The target was an ester cyclase from an unclassified Devosia.

Target sequence: MTDELLKQFYLHYIQAANARDFSAIADLISPDVTINGRSYRRDDVVDSLKSIVQAVPDFTWEVEELFVDDDRIAARLRDTGTPGQTWLGLESTGCRVDFTEFASYRIRDSRFAEMWFLMDYQAIARQLGVLP

Starting minibinder: MKLIGFSIVKRKDGKSMLILSDEEMEELLESTEGVDGKEFVKIVLKAFKEAKKDYDENREEYEEFFKKRR

Predicted starting complex, target first:
């Protein structure tokens, strides 16, 4: 897949996530996928995304930087939303979160085969008022 | 605060989440500023792998950390 096709693949995934189109999301994930170095099934990824939007109904992913190297994608995102229930082990407080996420992926057979992500947990906890 | 590697955020407890200190996050942001795509991918992936290694080597500490955070 060319660099431009890989970028469009990723932007399509983000658009699907923001649209809550979980059927489209499932089509973009390999049946067996690694997340942060551990093995999971496609359905585990879809369920994880459902859990995010269930806890944070207005959650929005915004791509700020996007780069490709061979079969790998790396991105920096701005994520926003207001948690309505416990999320990431943090109780909801009615406060909005606005934080940086880094993510990296490997694409194989036009699907995600590896996924890595890091959310700025300290920022989230501070914005929710659970860190001093 | 130590890095915590993670895989899937489960609704109940958020285990296996990557956590960086403010200083580590600032370093990651600074080291990725203005770099080309190959270097960006390399830096970010290295940070993830180091965080996972730290989590795997210190699993009990991270699991106790999450229990103490409401």
């Amino acid at each position: 897949m060319t660099d431009e096709l890989l970028k469009q693949f990723y932007l399509h995934y983000i658009q699907a996530a923001n649209a809550r189109d979980f059927s489209a999301i499932a089509d973009l994930i390999s049946p067996d996928v690694t997340i942060n170095g551990r093995s999971y099934r496609r359905d585990d990824v879809v369920d994880s995304l459902k859990s995010i939007v269930q806890a944070v109904p207005d959650f929005t992913w915004e791509v700020e930087e996007l780069f490709v190297d061979d079969d790998r994608i790396a991105a920096r995102l701005r994520d926003t939303g207001t948690p309505g229930q416990t999320w990431l082990g943090l109780e909801s407080t009615g406060c909005r979160v606005d934080f940086t996420e880094f993510a990296s992926y490997r694409i194989r057979d036009s699907r995600f085969a590896e996924m890595w992500f890091l959310m700025d947990y300290q920022a989230i906890a501070r914005q929710l008022g659970v860190l001093p | 605060m130590k890095l915590i590697g993670f895989s899937i955020v489960k609704r109940k407890d958020g285990k296996s989440m990557l956590i960086l200190s403010d200083e580590e996050m600032e370093e990651l942001l600074e080291s990725t500023e203005g770099v080309d795509g190959k270097e960006f991918v390399k830096i970010v992936l290295k940070a993830f792998k180091e965080a996972k290694k730290d989590y795997d080597e210190n699993r009990e500490e991270y699991e106790e950390f999450f229990k103490k955070r409401r």

All structures and outcomes described here were predicted by a model, and none was measured in an experiment.

## Mutant 1: M25H

M25H, in the binder's first helix, gave a large predicted loss relative to the starting design, the first parent. M25 had rested against target F102 and D120, whereas the histidine mutant could not be placed with confidence. A polar ring was probably a poor substitute for a flexible, greasy chain beside F102.

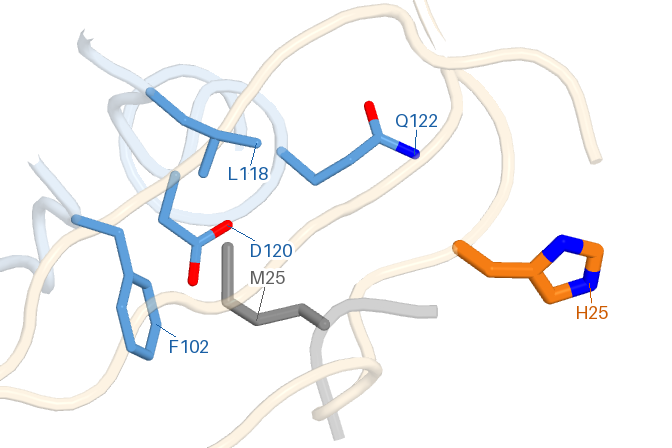
M25H on the parent's pose near target F102, L118, D120 and Q122, with the old side chain gray, the new one orange and target residues blue. Here and below, any dashes link polar atoms that lie close in one sampled model; some don't hold up in repeat predictions, and the text doesn't count them.

## Mutant 2: L29A

With L29A, also in the first helix, the design was expected to be a much weaker binder. L29 had covered part of target F102, and no reliable pose emerged without it. Alanine was presumably too short to reach that ring.

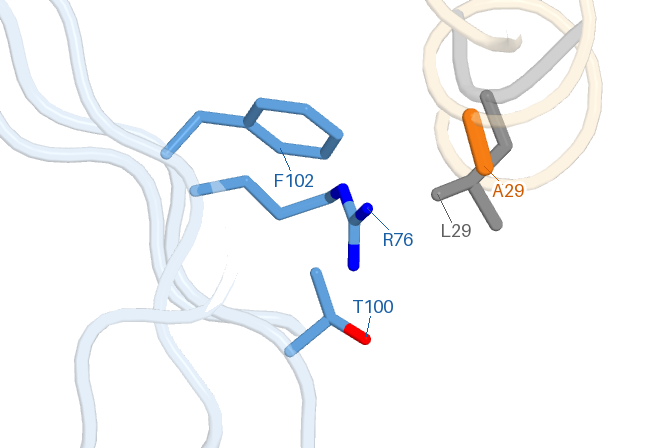
L29A beside target R76, T100 and F102.

## Mutant 3: G37L

G37L, in the second helix, made the design far less likely to bind, by the model. G37 had only grazed target F67, and the mutant's placement was uncertain. There may have been no room for a bulky side chain, even a hydrophobic one.

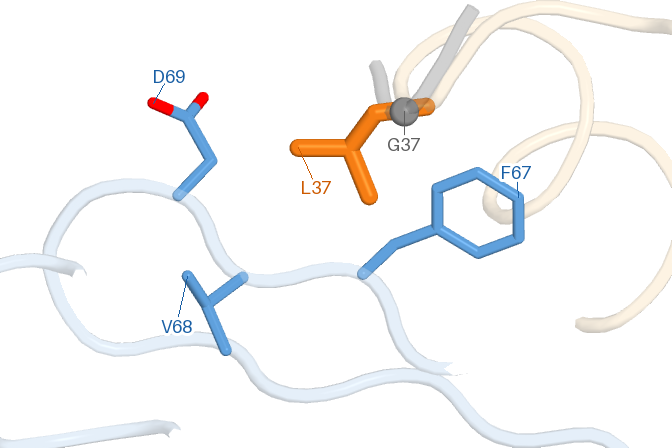
G37L beside target F67, V68 and D69.

## Mutant 4: L28I and L45N

Combining L28I and L45N, one in each helix, was predicted to diminish binding. I28 still met target F102, but N45 exchanged leucine's packing against target R72 and W116 for a hydrogen bond to S104. Binder L18 and M25 also picked up target N36 and T100, respectively. The hydrogen bond may not have repaid the lost packing, although neither edit was tested alone.

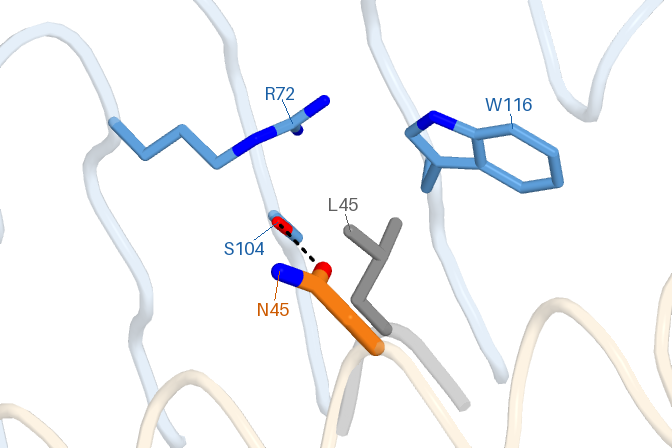
L45N among target R72, S104 and W116.

## Mutant 5: L20F and F48R

L20F in the loop before the first helix, together with F48R in the second helix, brought a large predicted loss. L20 had touched target L118, while F48 had lain across target F102, A103, S104, W116, F117 and L118. The mutant had no dependable pose. Burying a charge on that mostly hydrophobic sheet would plausibly be costly, though the larger F20 could also have contributed.

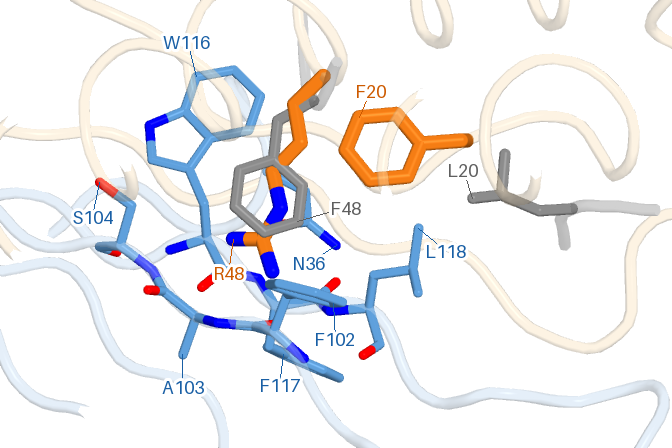
F48R and L20F on the parent's pose, near target F102, S104, W116 and L118.

## Mutant 6: V9A and L28A

The mutant carrying V9A in the loop and L28A in the first helix was expected to bind much more weakly. V9 had merely brushed target S48, whereas L28 had leaned on target F102. The model could not settle on a complex, but shortening L28 seemed the likelier cause, since it had more contact to lose.

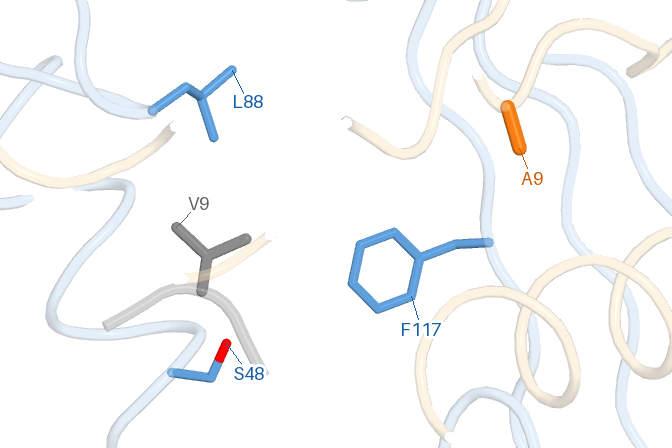
V9A on the parent's pose, with target S48, L88 and F117.

## Mutant 7: M25K and F65V

M25K, paired with F65V late in the second helix, produced a predicted loss. M25 had contacted target F102 and D120, and F65 had scarcely reached target Y121. Lysine could in principle pair with D120, but no trustworthy pose supported that idea, and the effects of the two edits could not be separated.

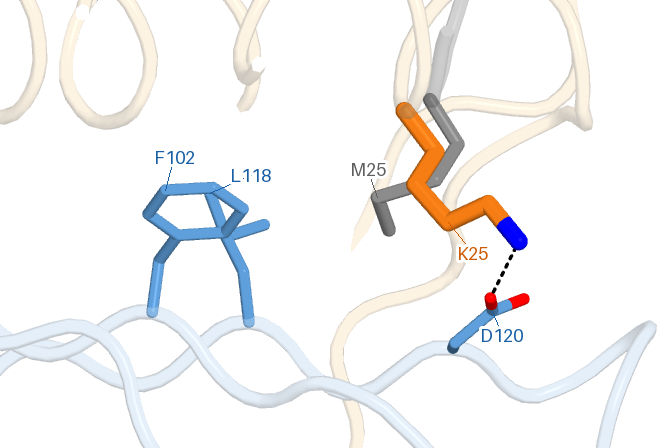
M25K beside target F102, L118 and D120.

## Mutant 8: F48M

F48M was predicted to boost binding, and this mutant replaced the starting design as the parent. M48 touched the same target residues as phenylalanine had, F102 through S104 and W116 through L118, while binder L18 gained contact with target N36. Such similar contacts did little to explain the gain. Perhaps methionine, still hydrophobic but more flexible, fitted the sheet more closely.

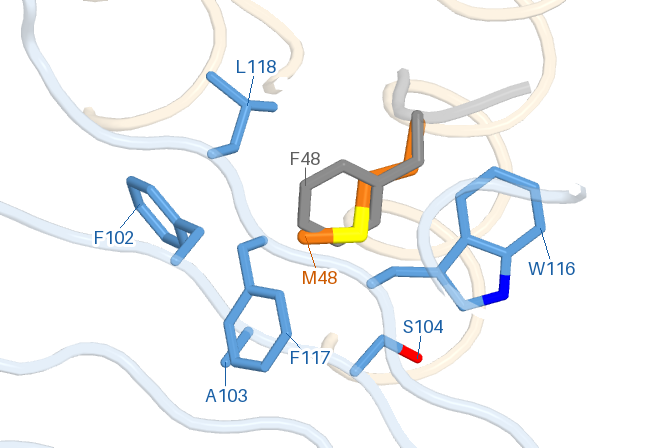
F48M against target F102, A103, S104, W116, F117 and L118.

## Mutant 9: K38H and V41Y

By the model, the second-helix edits K38H and V41Y left the design much less likely to bind than its new parent. H38 formed a hydrogen bond with target D69, where K38 had packed. V41 had nestled against target F67, V68, D69 and A74; tyrosine kept only A74 and reached toward R72 and S104.

Binder F40 and L45 lost target E65 and R72, respectively, despite new loop contacts from V9 and K10. The large ring may have disturbed the helix's seating, though its effect was not isolated.

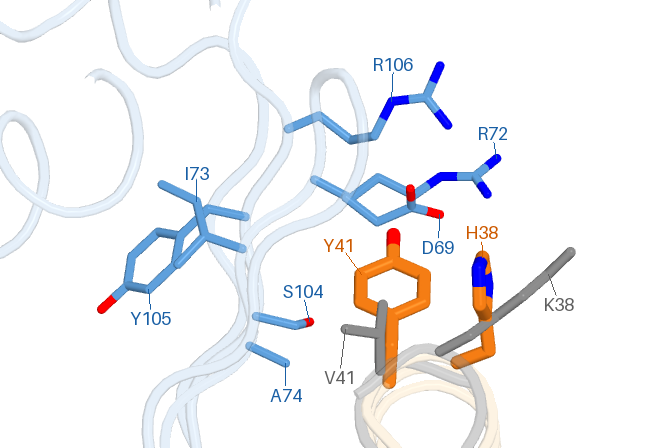
V41Y and K38H near target D69, R72, A74 and S104.

## Mutant 10: F40Q

F40Q, in the second helix, caused a large predicted loss. F40 had spanned target E65, F67, A74, A75 and F102, of which glutamine retained only F67. A polar amide apparently could not replace a broad aromatic face on this largely nonpolar patch.

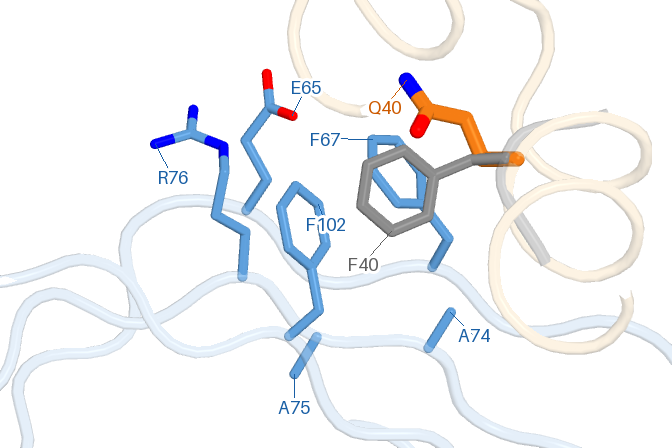
F40Q with target E65, F67, A74, A75 and F102.

## Mutant 11: K15I

The loop edit K15I gave a predicted gain and joined F48M in the parent. K15 had touched target Y40 and D44 and made a hydrogen bond to the D44 backbone. Isoleucine gave up that bond but kept both neighbors and added target I35 and F117. The extra hydrophobic burial probably outweighed the lost polar interaction.

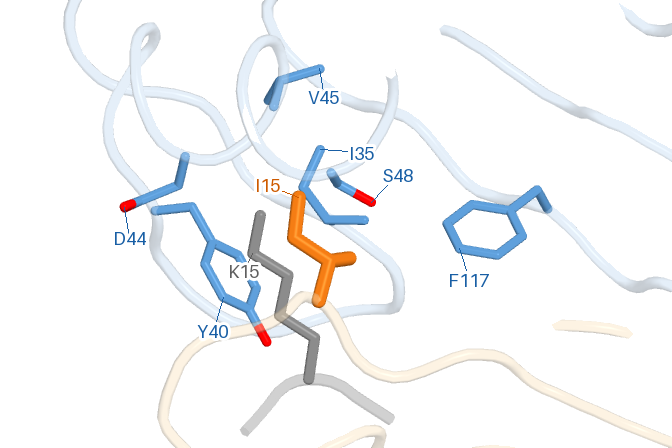
K15I among target I35, Y40, D44 and F117.

## Mutant 12: L20K and K49E

Together, L20K and K49E were predicted to diminish binding sharply. L20 had sat against target L118, and K49, in the second helix, against target W116 near the positive R72. Neither replacement held a steady contact. The binder shifted, and its I15 lost target I35, Y40 and F117. Any relief of charge repulsion seemed insufficient to offset the lost packing, and either edit could have been responsible.

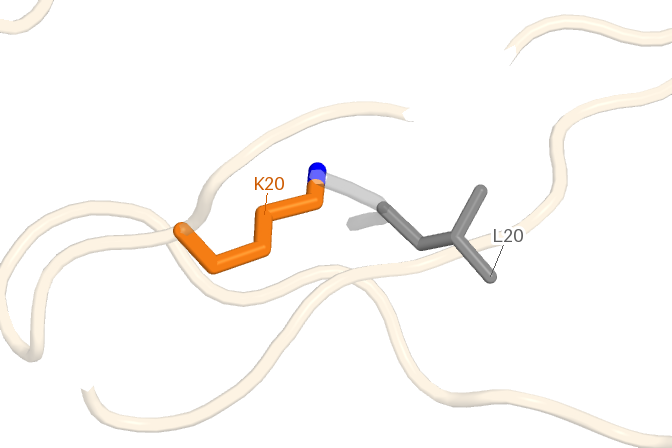
L20K with the parent laid onto the mutant's pose and no target residue near enough to draw.

## Mutant 13: I15F

I15F left predicted binding essentially unchanged, so the parent kept isoleucine. Phenylalanine preserved contact with target I35 and Y40 but traded D44 and F117 for S48. This site appeared to accept different hydrophobic shapes without rewarding extra size.

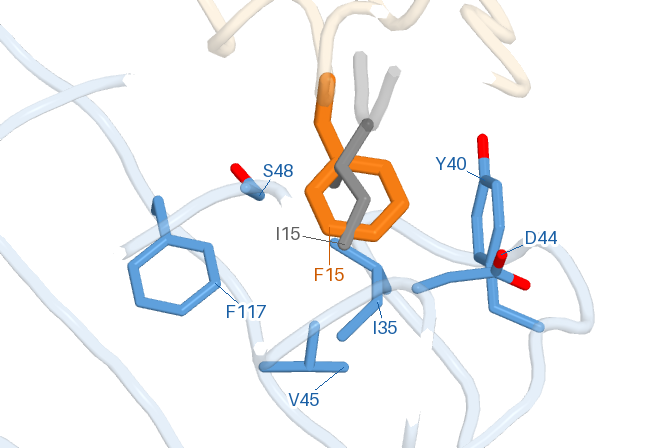
I15F near target I35, Y40, D44, S48 and F117.

## Mutant 14: L28Q

The L28Q mutant was expected to be a far weaker binder. L28 had lain against target F102, and with glutamine the model found no convincing arrangement. Because glutamine is close to leucine in size, this suggested that the position needed nonpolar character as well as reach.

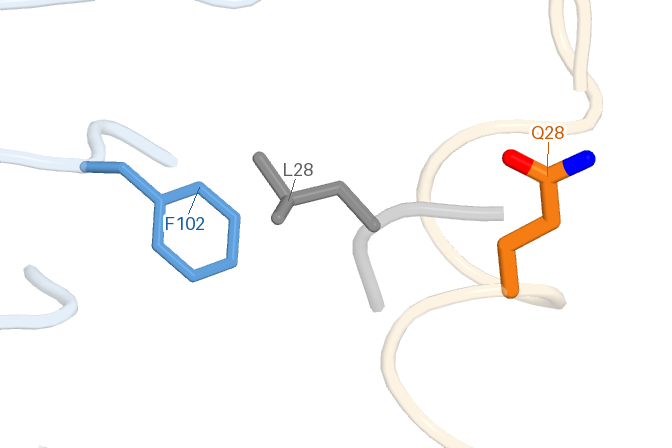
L28Q on the parent's pose beside target F102.

## Mutant 15: M25V and K52R

M25V and the second-helix edit K52R made binding less likely, by the model. V25 kept target D120 but touched T100 instead of F102. K52 had packed against target N36, G37 and W116; arginine instead made hydrogen bonds to the N36 and G37 backbone and pressed against the like-charged R38.

Binder D22 and V41 gained contacts, while I15 lost target F117. Reduced packing on aromatic residues and added repulsion were both plausible costs.

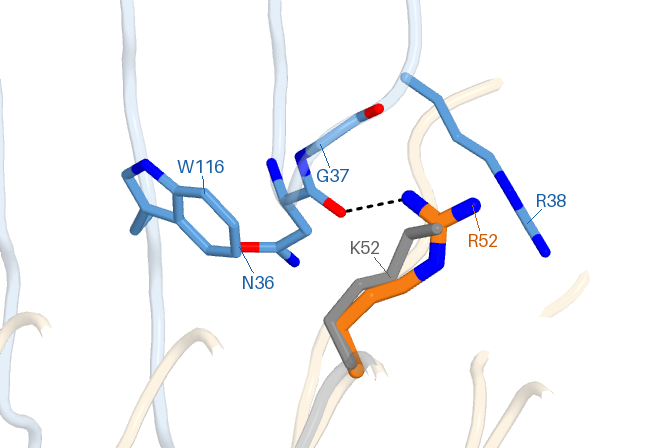
K52R with target N36, G37, R38 and W116.

## Mutant 16: D22Y and K38T

D22Y in the first helix and K38T in the second led to a large predicted loss. D22 had formed a salt bridge with target R126 and touched Q122, although it lay near the negative D120. K38 had rested on target D69. No pose could be assigned with confidence, so the removal of complementary charges remained only a possible explanation.

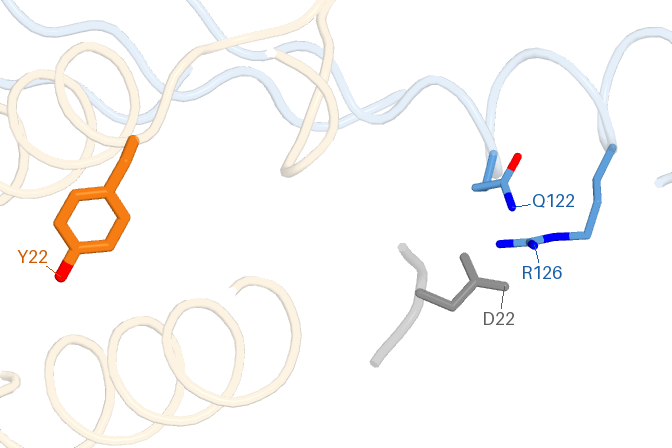
D22Y on the parent's pose beside target Q122 and R126.

## Mutant 17: V9I and M17P

With the loop edits V9I and M17P, the design was expected to be a stronger binder, and both were kept. Position 9 stayed peripheral, skimming target L88 and G89 instead of R38. P17 retained methionine's contacts with target L88, F117 and M119.

Next to it, binder L18 gained a hydrogen bond between its backbone and that of target M119, and binder V41 reached target R72. Proline may have stiffened the loop in a shape suited to backbone pairing, but a contribution from V9I could not be excluded.

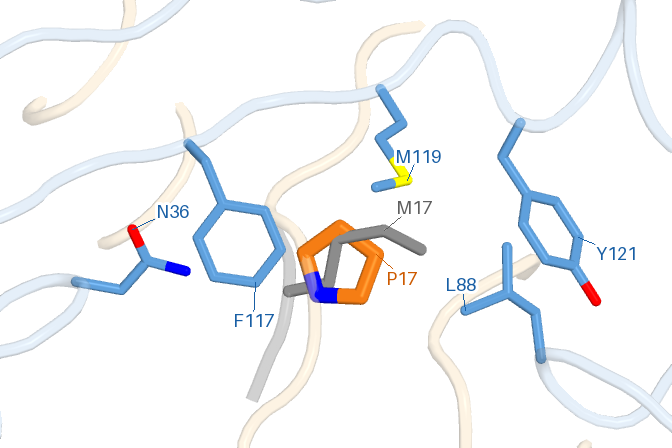
M17P near target L88, F117, M119 and Y121.

## The resulting design

The best design carried V9I, K15I, M17P and F48M. It showed a large predicted gain over the start, and its interface was modelled with confidence.

Final minibinder: MKLIGFSIIKRKDGISPLILSDEEMEELLESTEGVDGKEFVKIVLKAMKEAKKDYDENREEYEEFFKKRR

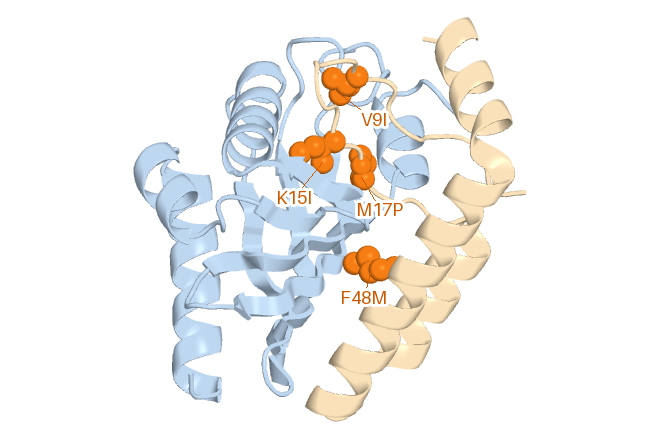
The whole final complex, with the target pale blue, the binder pale orange and side chains that differ from the start as orange spheres.

## What this target wants from a binder

The predictions favored hydrophobic cover over the target's sheet. Binder M25, L28, L29 and V44 surrounded target F102, while an aromatic F40 and a compact V41 covered target F67 and A74. Binder L45 and M48 met target W116, with methionine preferred to phenylalanine at position 48.

In the binder's loop, the model favored isoleucine or phenylalanine at position 15, against target I35 and Y40. The best design also had P17 beside an L18 whose backbone paired with target F117 and M119, and L20 on target L118. Binder D22 and D56 added salt bridges to target R126 and R38, respectively, though neither was tested alone.

The predictions argued against shortening the residues around target F102 or making them polar, and against bulk at binder G37. Paired edits suggested, less directly, avoiding a large ring at binder position 41, a charge at 20 or 48, and new hydrogen bonds made at the expense of packing on target W116.